# Mutating a nanobody against a bacterial glutathione peroxidase

The target is glutathione peroxidase from a Gammaproteobacteria bacterium: MEPNIYSINFQDSKEAEKNLEEYKGKYILIVNVASKCGLTPQYKGLKQIQDSYEKDLQVIGFPCNQFMGQEPGTDEEIQTFCKTKYDVNFPVMKKIEVNGSNTHPLYEYLKSEKTGILTEAIKWNFTKFLVDRDGNVIKRYSPQTEPSEIEEELKDIIE

The starting nanobody, numbered sequentially along the chain: QVQLVESGGGLVQAGGSLRLSCAASGITISRLALGWYRQAPGKERELVAGIAPGSINPYYADSVKGRFTISRDNAKNTVYLQMNSLKPEDTAVYYCAANDPDDDNRMYWGQGTQVTVSS

Structure prediction before any mutation:
């Protein structure tokens, strides 16, 4: 049984327990991320989205090493990379798995038929899910979808 | 049976060039992420270059940027690593790898090819 998205627990980079309850009432953009990927420069556009919508939307990153081992570092190393290279200003959580038998419950939920969104495996680093203010998953974006394209859509969705 | 077979390694003088090839069989590389890893003696295996499925923006480790180029030829089911301006520090066993996100992110590995750069 999968409860609503807000009750699903995950850990921050220091292993503190978290969930999405603190972001209830905001849109949430959930992104699986990696530091050694050709798409890693998308952190710049994700930061831009967070800056543009700081009151209405929260970006949250989940590091994942399942795509060619492109996030091999410790959670501390990942935090340092995000801050020093891209000045990331949104939470980047503890590394998780997003596919296979050890898929984190959040990604089981995001991929489930319950959401009504395409239920395929996560295809690569920087796959994005948009969650509305009530906790409904309303969009899934491919890795190739640039954050600037998402920001254009957000003008229609939020504004 | 999936196999990745590397070739093109060998001994080369510093400043020289080599081109590694990795021929795939039993799987079609066009839908896969592809990469080259290397492992020097006493070191951990490290990702040197990678190409995501459907992407033209490859990743390169900082130590090889500007010198190495990854490419793929889908018609020949082969991935390449062009290595220019080689340094003794590039000496390692080089491994071809493929990742299939549609099969639980299964990794396929080649058996490796030795590259030795003499000073």
């Amino acid at each position: 049984m999968e409860p609503n998205i807000y009750s699903i627990n995950f850990q921050d980079s220091k292993e503190a327990e978290k969930n999405l309850e603190e972001y209830k009432g905001k849109y949430i953009l959930i992104v699986n991320v990696a530091s050694k990927c050709g798409l890693t420069p998308q952190y710049k556009g994700l930061k831009q989205i967070q800056d543009s919508y700081e009151k209405d939307l929260q970006v949250i990153g989940f590091p994942c090493n399942q795509f060619m081992g492109q996030e091999p570092g410790t959670d501390e190393e990942i935090q340092t990379f995000c801050k020093t290279k891209y000045d990331v200003n949104f939470p980047v959580m503890k590394k998780i798995e997003v596919n296979g038998s050890n898929t984190h419950p959040l990604y089981e939920y995001l991929k489930s038929e319950k959401t009504g969104i395409l239920t395929e495996a996560i295809k690569w680093n920087f796959t994005k899910f948009l969650v509305d203010r009530d906790g409904n998953v309303i969009k899934r974006y491919s890795p190739q979808t640039e954050p600037s394209e998402i920001e254009e859509e957000l003008k229609d969705i939020i504004e | 049976q999936v196999q990745l077979v590397e070739s093109g390694g060998g001994l080369v003088q510093a400043g020289g060039s080599l081109r590694l090839s990795c021929a795939a069989s039993g799987i079609t590389i066009s839908r896969l992420a592809l990469g080259w890893y290397r492992q020097a003696p006493g070191k951990e295996r490290e990702l040197v270059a990678g190409i995501a499925p459907g992407s033209i923006n490859p990743y390169y480790a900082d130590s090889v940027k500007g010198r190495f180029t990854i490419s793929r030829d889908n018609a020949k089911n082969t991935v390449y690593l062009q290595m220019n301006s080689l340094k003794p520090e590039d000496t390692a066993v080089y491994y071809c790898a493929a990742n299939d996100p549609d099969d639980d992110n299964r990794m396929y590995w080649g058996q490796g090819t030795q590259v030795t750069v003499s000073s």

All structures and effects on binding described here were computed, not measured.

## 1. G35P

G35P in CDR1 sharply decreased predicted affinity. The glycine had only grazed the target's M68, and the mutant could not be placed reliably on the target. Proline may have distorted the backbone or crowded that methionine.

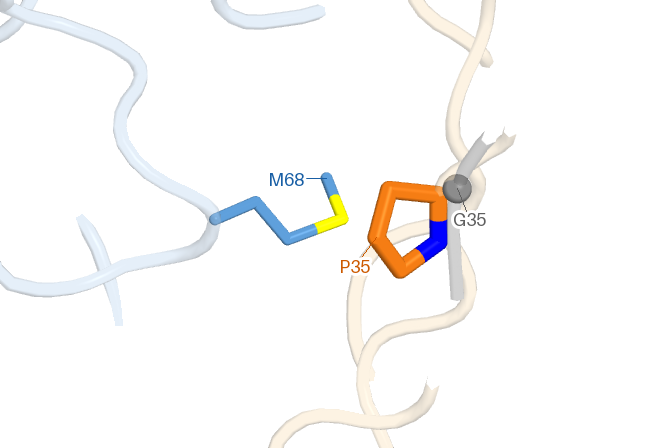
G35P near target M68, with old side chains in gray, new ones in orange and target residues in blue. Only one of the repeated predictions is pictured each time, with dashes for its possible hydrogen bonds; the description keeps to bonds found in a majority of the models.

## 2. A52F, Y59R and D102G

Together, A52F, Y59R and D102G were strongly disfavored by the calculation. In CDR2, A52 had rested on target W124 and Y59 on target K36 and C37, while D102 in CDR3 formed a salt bridge with target K123. No convincing complex emerged, and the mutations' individual effects could not be separated.

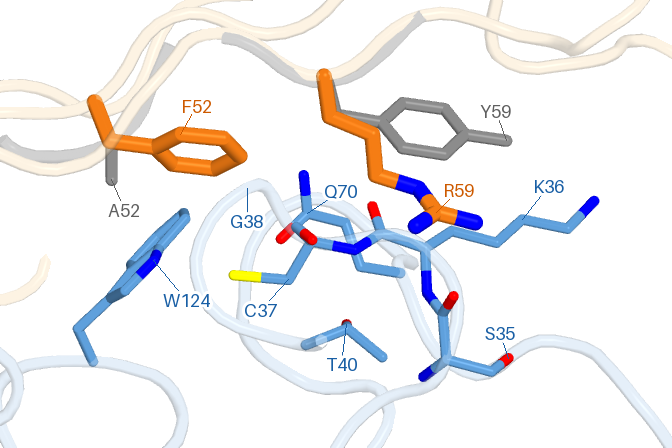
Y59R and A52F overlaid on the parent's pose, near target K36, C37 and W124.

## 3. Y59I, A97P and N99F

The combination of Y59I, A97P and N99F was predicted to be very damaging. Besides replacing the tyrosine, it changed two CDR3 residues: A97, which brushed target M68, and N99, which leaned on M68 and hydrogen-bonded to the target's Q66 backbone. Any of these could have caused the uncertain placement that followed.

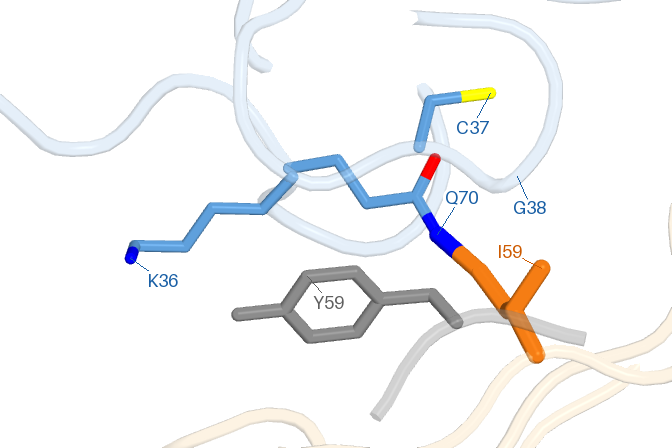
Y59I beside target K36, C37, G38 and Q70.

## 4. A33E

Predicted affinity fell steeply with A33E in CDR1, which left no dependable binding mode. The alanine had nestled against target M68 and W124, greasy neighbors that probably suit a larger, charged side chain poorly.

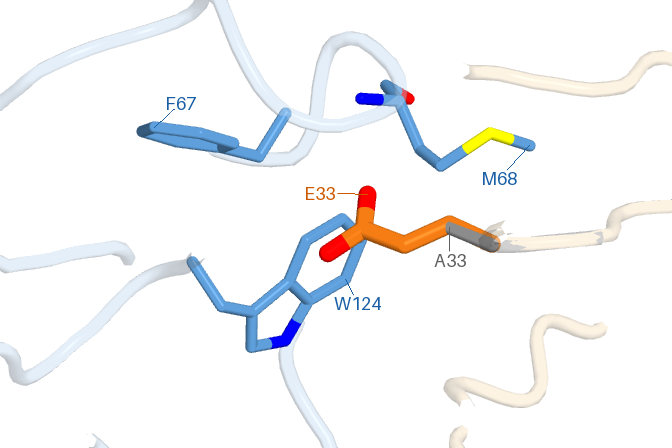
A33E overlaid on the parent's pose, near target F67, M68 and W124.

## 5. G35E

G35E was expected to reduce affinity greatly. Like proline, glutamate gave no trustworthy complex, suggesting that there is little room for a side chain here beside target M68.

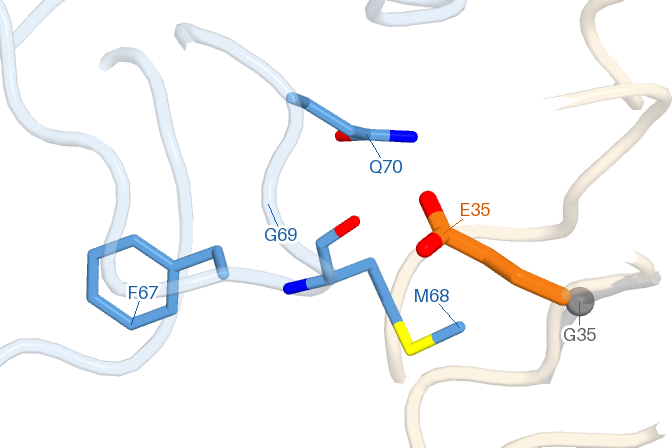
G35E overlaid on the parent's pose, near target F67, M68, G69 and Q70.

## 6. N57E

N57E in CDR2 increased predicted affinity and became the parent sequence. Asparagine had hardly reached target G38, whereas the longer glutamate settled against it. The binder's I56 gained packing on target L39 and W124, and its N99 gained a hydrogen bond to the target's M68 backbone, although framework Y37 stopped packing on M68. The extra reach may have helped seat the loop.

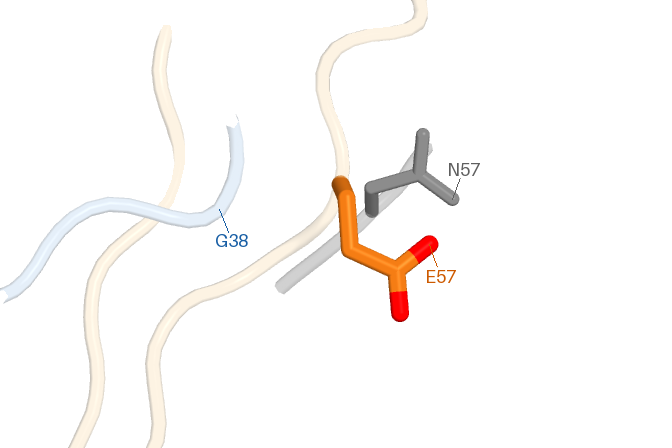
N57E next to target G38.

## 7. N99V

The calculation heavily disfavored N99V, returning no reliable pose. The binder's asparagine had both packed on target M68 and hydrogen-bonded to its backbone. Valine's side chain cannot form such a bond, a likely reason for the drop.

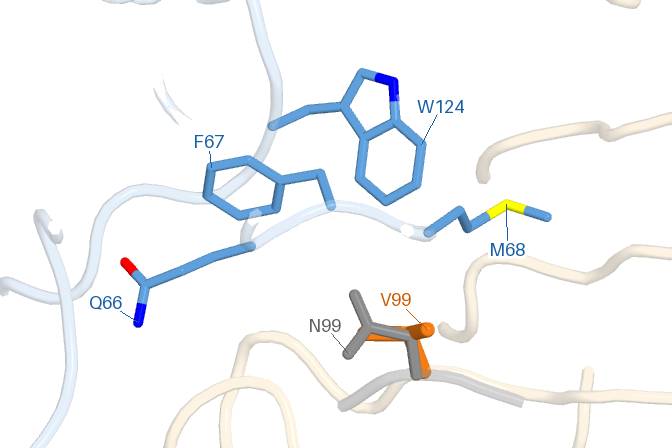
N99V among target Q66, F67, M68 and W124.

## 8. A33S

A33S caused a large decrease in predicted affinity, and the binder's placement became uncertain. Serine adds only a hydroxyl to alanine. Taken with A33E, this suggests that the spot between target M68 and W124 rejects polarity even in a small residue.

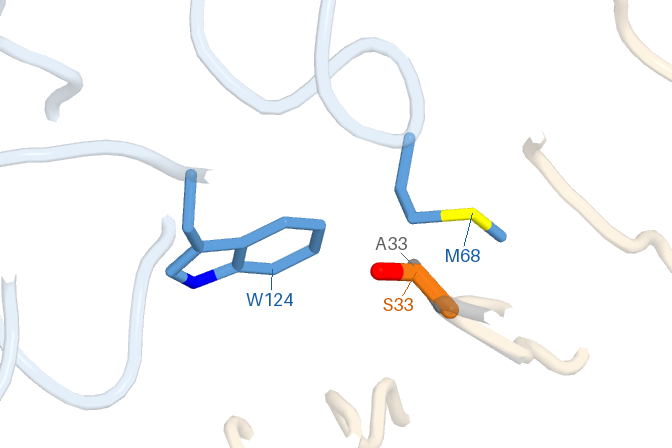
A33S beside target M68 and W124.

## 9. Y59L

Y59L was predicted to be severely damaging. Tyrosine had lain against target K36 and C37, but leucine yielded no credible complex. Hydrophobicity alone seemed insufficient, perhaps because this surface needs a broad, flat ring.

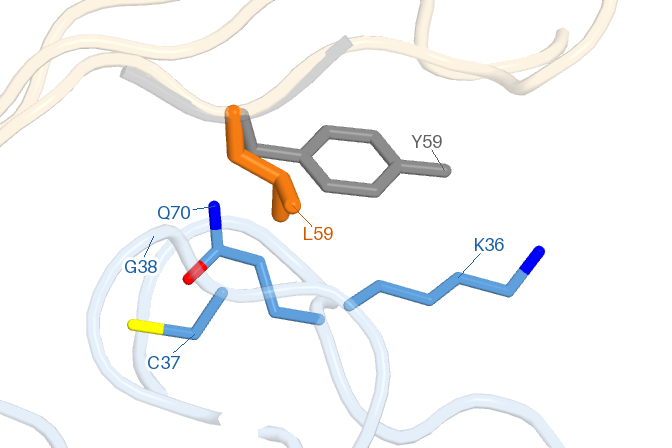
Y59L overlaid on the parent's pose, near target K36, C37, G38 and Q70.

## 10. I29F

I29F in CDR1 was expected to enhance affinity, and it joined N57E in the parent sequence. Neither isoleucine nor phenylalanine touched the target consistently, so the contacts do not explain the gain.

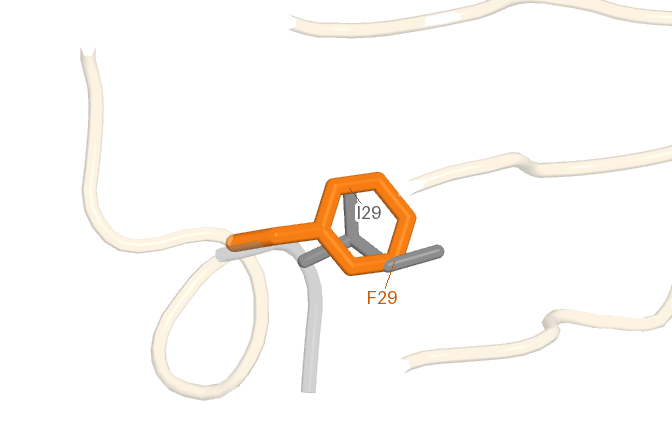
I29F, with no target residue close enough to be drawn.

## 11. A52G, E57F and N99A

Predicted affinity plunged when A52G, E57F and N99A were combined. They removed the methyl group on target W124, the glutamate against target G38 and the amide bonded to the target backbone at Q66 and M68. No clear pose remained, and no single mutation could be blamed.

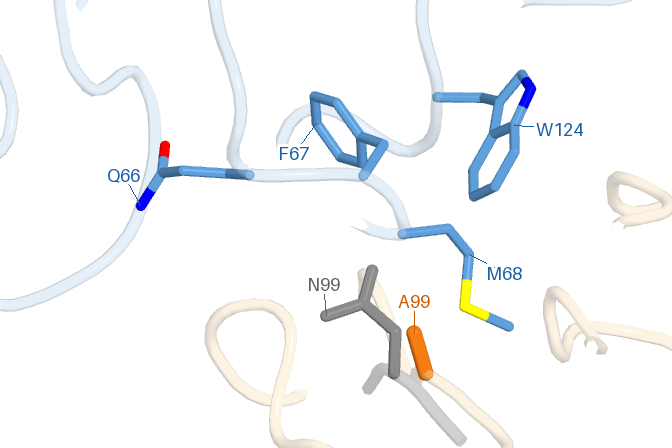
N99A near target Q66, F67, M68 and W124.

## 12. N99L

N99L greatly decreased predicted affinity. Leucine packed on target F67 and M68 but gave up asparagine's hydrogen bonds to the target backbone. Framework L47 gained contact with M68, while the binder's P101, N105 and M107 lost packing on target F67, Q66 and M68, respectively. As with valine, nonpolar contact apparently could not replace the amide.

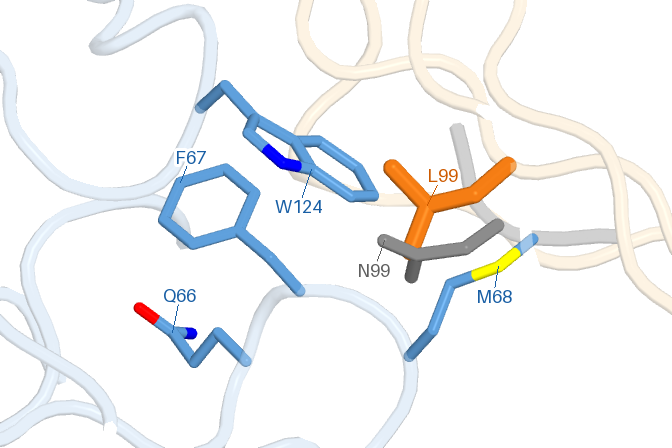
N99L among target Q66, F67, M68 and W124.

## 13. P101L

P101L in CDR3 was predicted to be tolerated, with little net change, and was not kept at this stage. Leucine retained proline's contact with target F67 and traded target K123 for W124. That packing may have offset what the binder lost: D102's salt bridge to K123, N99's bond to the target's Q66 backbone and D104's contact with target G100.

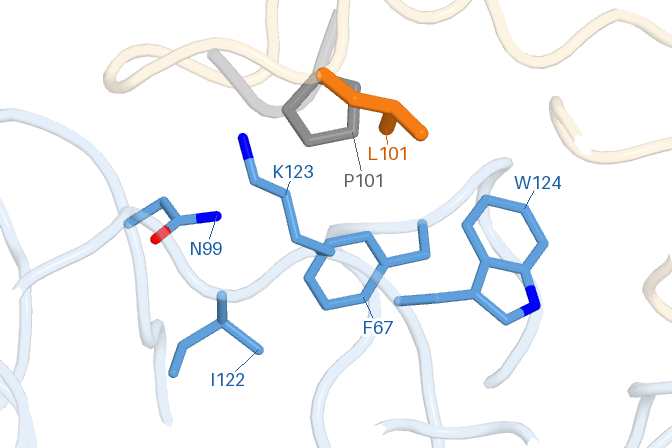
P101L near target F67, K123 and W124.

## 14. I56L

I56L in CDR2 left predicted affinity about the same, so the parent sequence stayed. Both isomers packed on target L39, W124 and Q144, as might be expected from their matching size and chemistry. Added contact between the binder's P53 and target W124 brought no clear benefit.

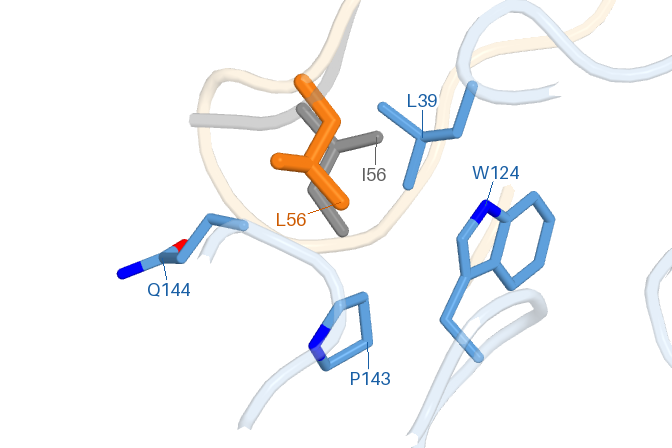
I56L beside target L39, W124, P143 and Q144.

## 15. M107L

M107L in CDR3 was expected to reduce affinity substantially. Methionine had packed on target M68, which the shorter, branched leucine scarcely reached. The binder's N99 also lost its bond to the target's Q66 backbone, although D102 gained one to target T119. Methionine's length and flexibility probably matter here.

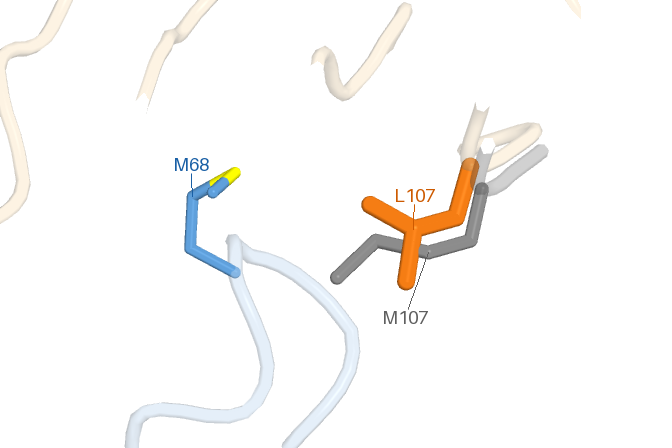
M107L next to target M68.

## 16. I56F, P58A and P101L

The calculation favored I56F, P58A and P101L together, and all three entered the parent sequence. F56 kept isoleucine's contacts with target W124 and Q144 and exchanged L39 for P143. A58, like proline before it, only skimmed target G38, while L101 again lay on target F67 and W124.

Nearby, the binder's P53 gained packing on target W124, and E57 now touched target L39 and hydrogen-bonded to the G38 backbone. P101L alone had been neutral, which hints at a contribution from the CDR2 mutations, but neither was tested separately.

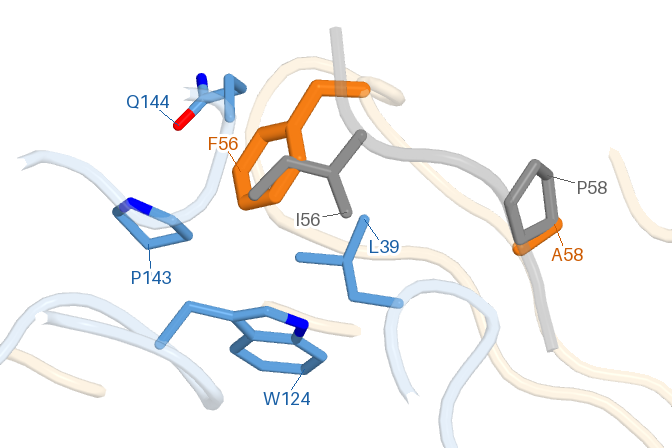
I56F and P58A with target L39, W124, P143 and Q144.

## 17. E57N

Restoring the original asparagine with E57N was strongly disfavored by the calculation. Glutamate had packed on target L39 and W124 and hydrogen-bonded to W124 and the G38 backbone. Asparagine made only glancing contact with G38 and L39. As in mutant 6, glutamate's reach seemed important, and its ability to accept hydrogen bonds probably helped too.

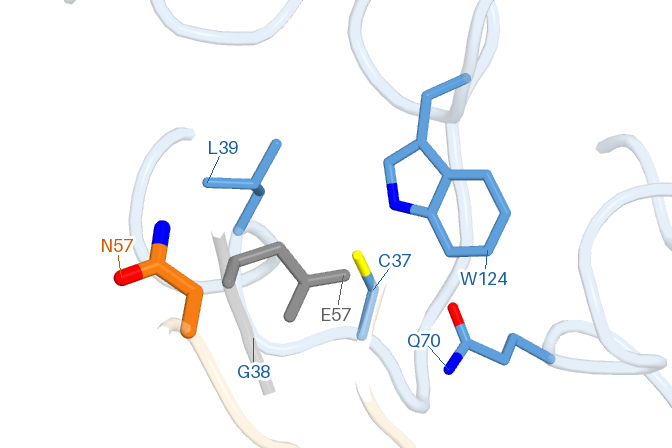
E57N near target G38, L39 and W124.

## 18. Y59W

Y59W made no appreciable difference to predicted affinity and was not adopted. Tryptophan covered target K36 and C37 as tyrosine had, though the binder's E57 lost its packing on target W124. The contrast with leucine supports a preference for an aromatic ring.

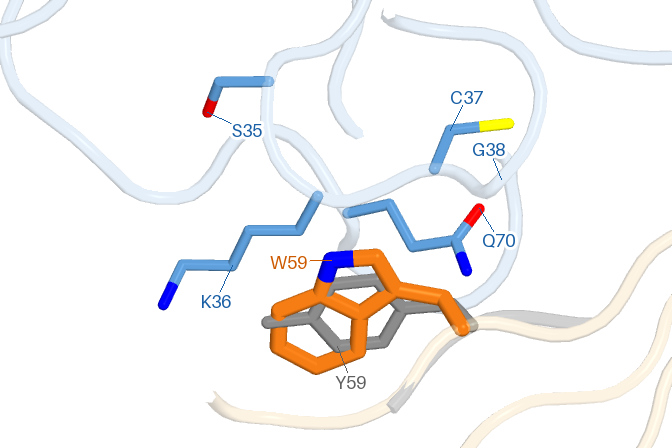
Y59W beside target K36, C37 and G38.

## The resulting design and what the target wants

The best design was mutant 16, carrying I29F, I56F, N57E, P58A and P101L. Its modelled interface was confident, and its predicted affinity was far above that of the starting nanobody.

Its sequence: QVQLVESGGGLVQAGGSLRLSCAASGITFSRLALGWYRQAPGKERELVAGIAPGSFEAYYADSVKGRFTISRDNAKNTVYLQMNSLKPEDTAVYYCAANDLDDDNRMYWGQGTQVTVSS

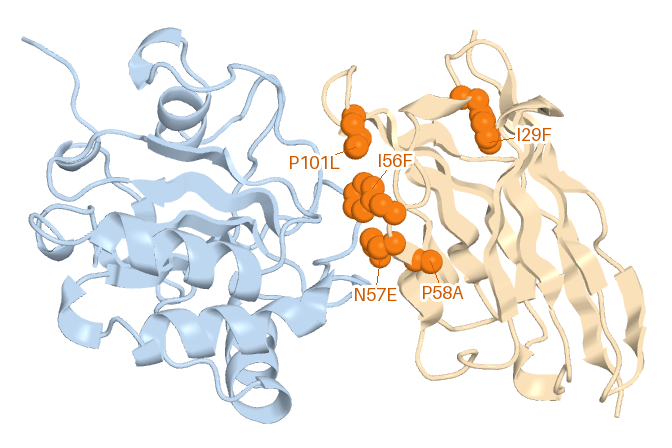
The final complex, with the target in pale blue, the binder in pale orange and the side chains that differ from the start as orange spheres.

The predictions favor a binder that surrounds the target's M68 and W124. On the M68 side, that means a small nonpolar A33 touching both residues, a glycine at 35, a long, flexible M107 and a hydrogen-bonding amide at N99. The binder's Y37 and N105 add bonds to the target backbone in this loop.

Around target W124, the favored arrangement has nonpolar packing from the binder's A52, P53, F56 and L101, with E57 reaching both the tryptophan and the target's G38 backbone. Position 59 does best with an aromatic ring against target K36 and C37. Phenylalanine is favored at 29 despite making no steady contact, while the salt bridge from D102 appears dispensable.

The calculations argue against polar residues at binder position 33, proline or glutamate at 35, asparagine at 57, nonpolar replacements at 99, and leucine at 59 or 107.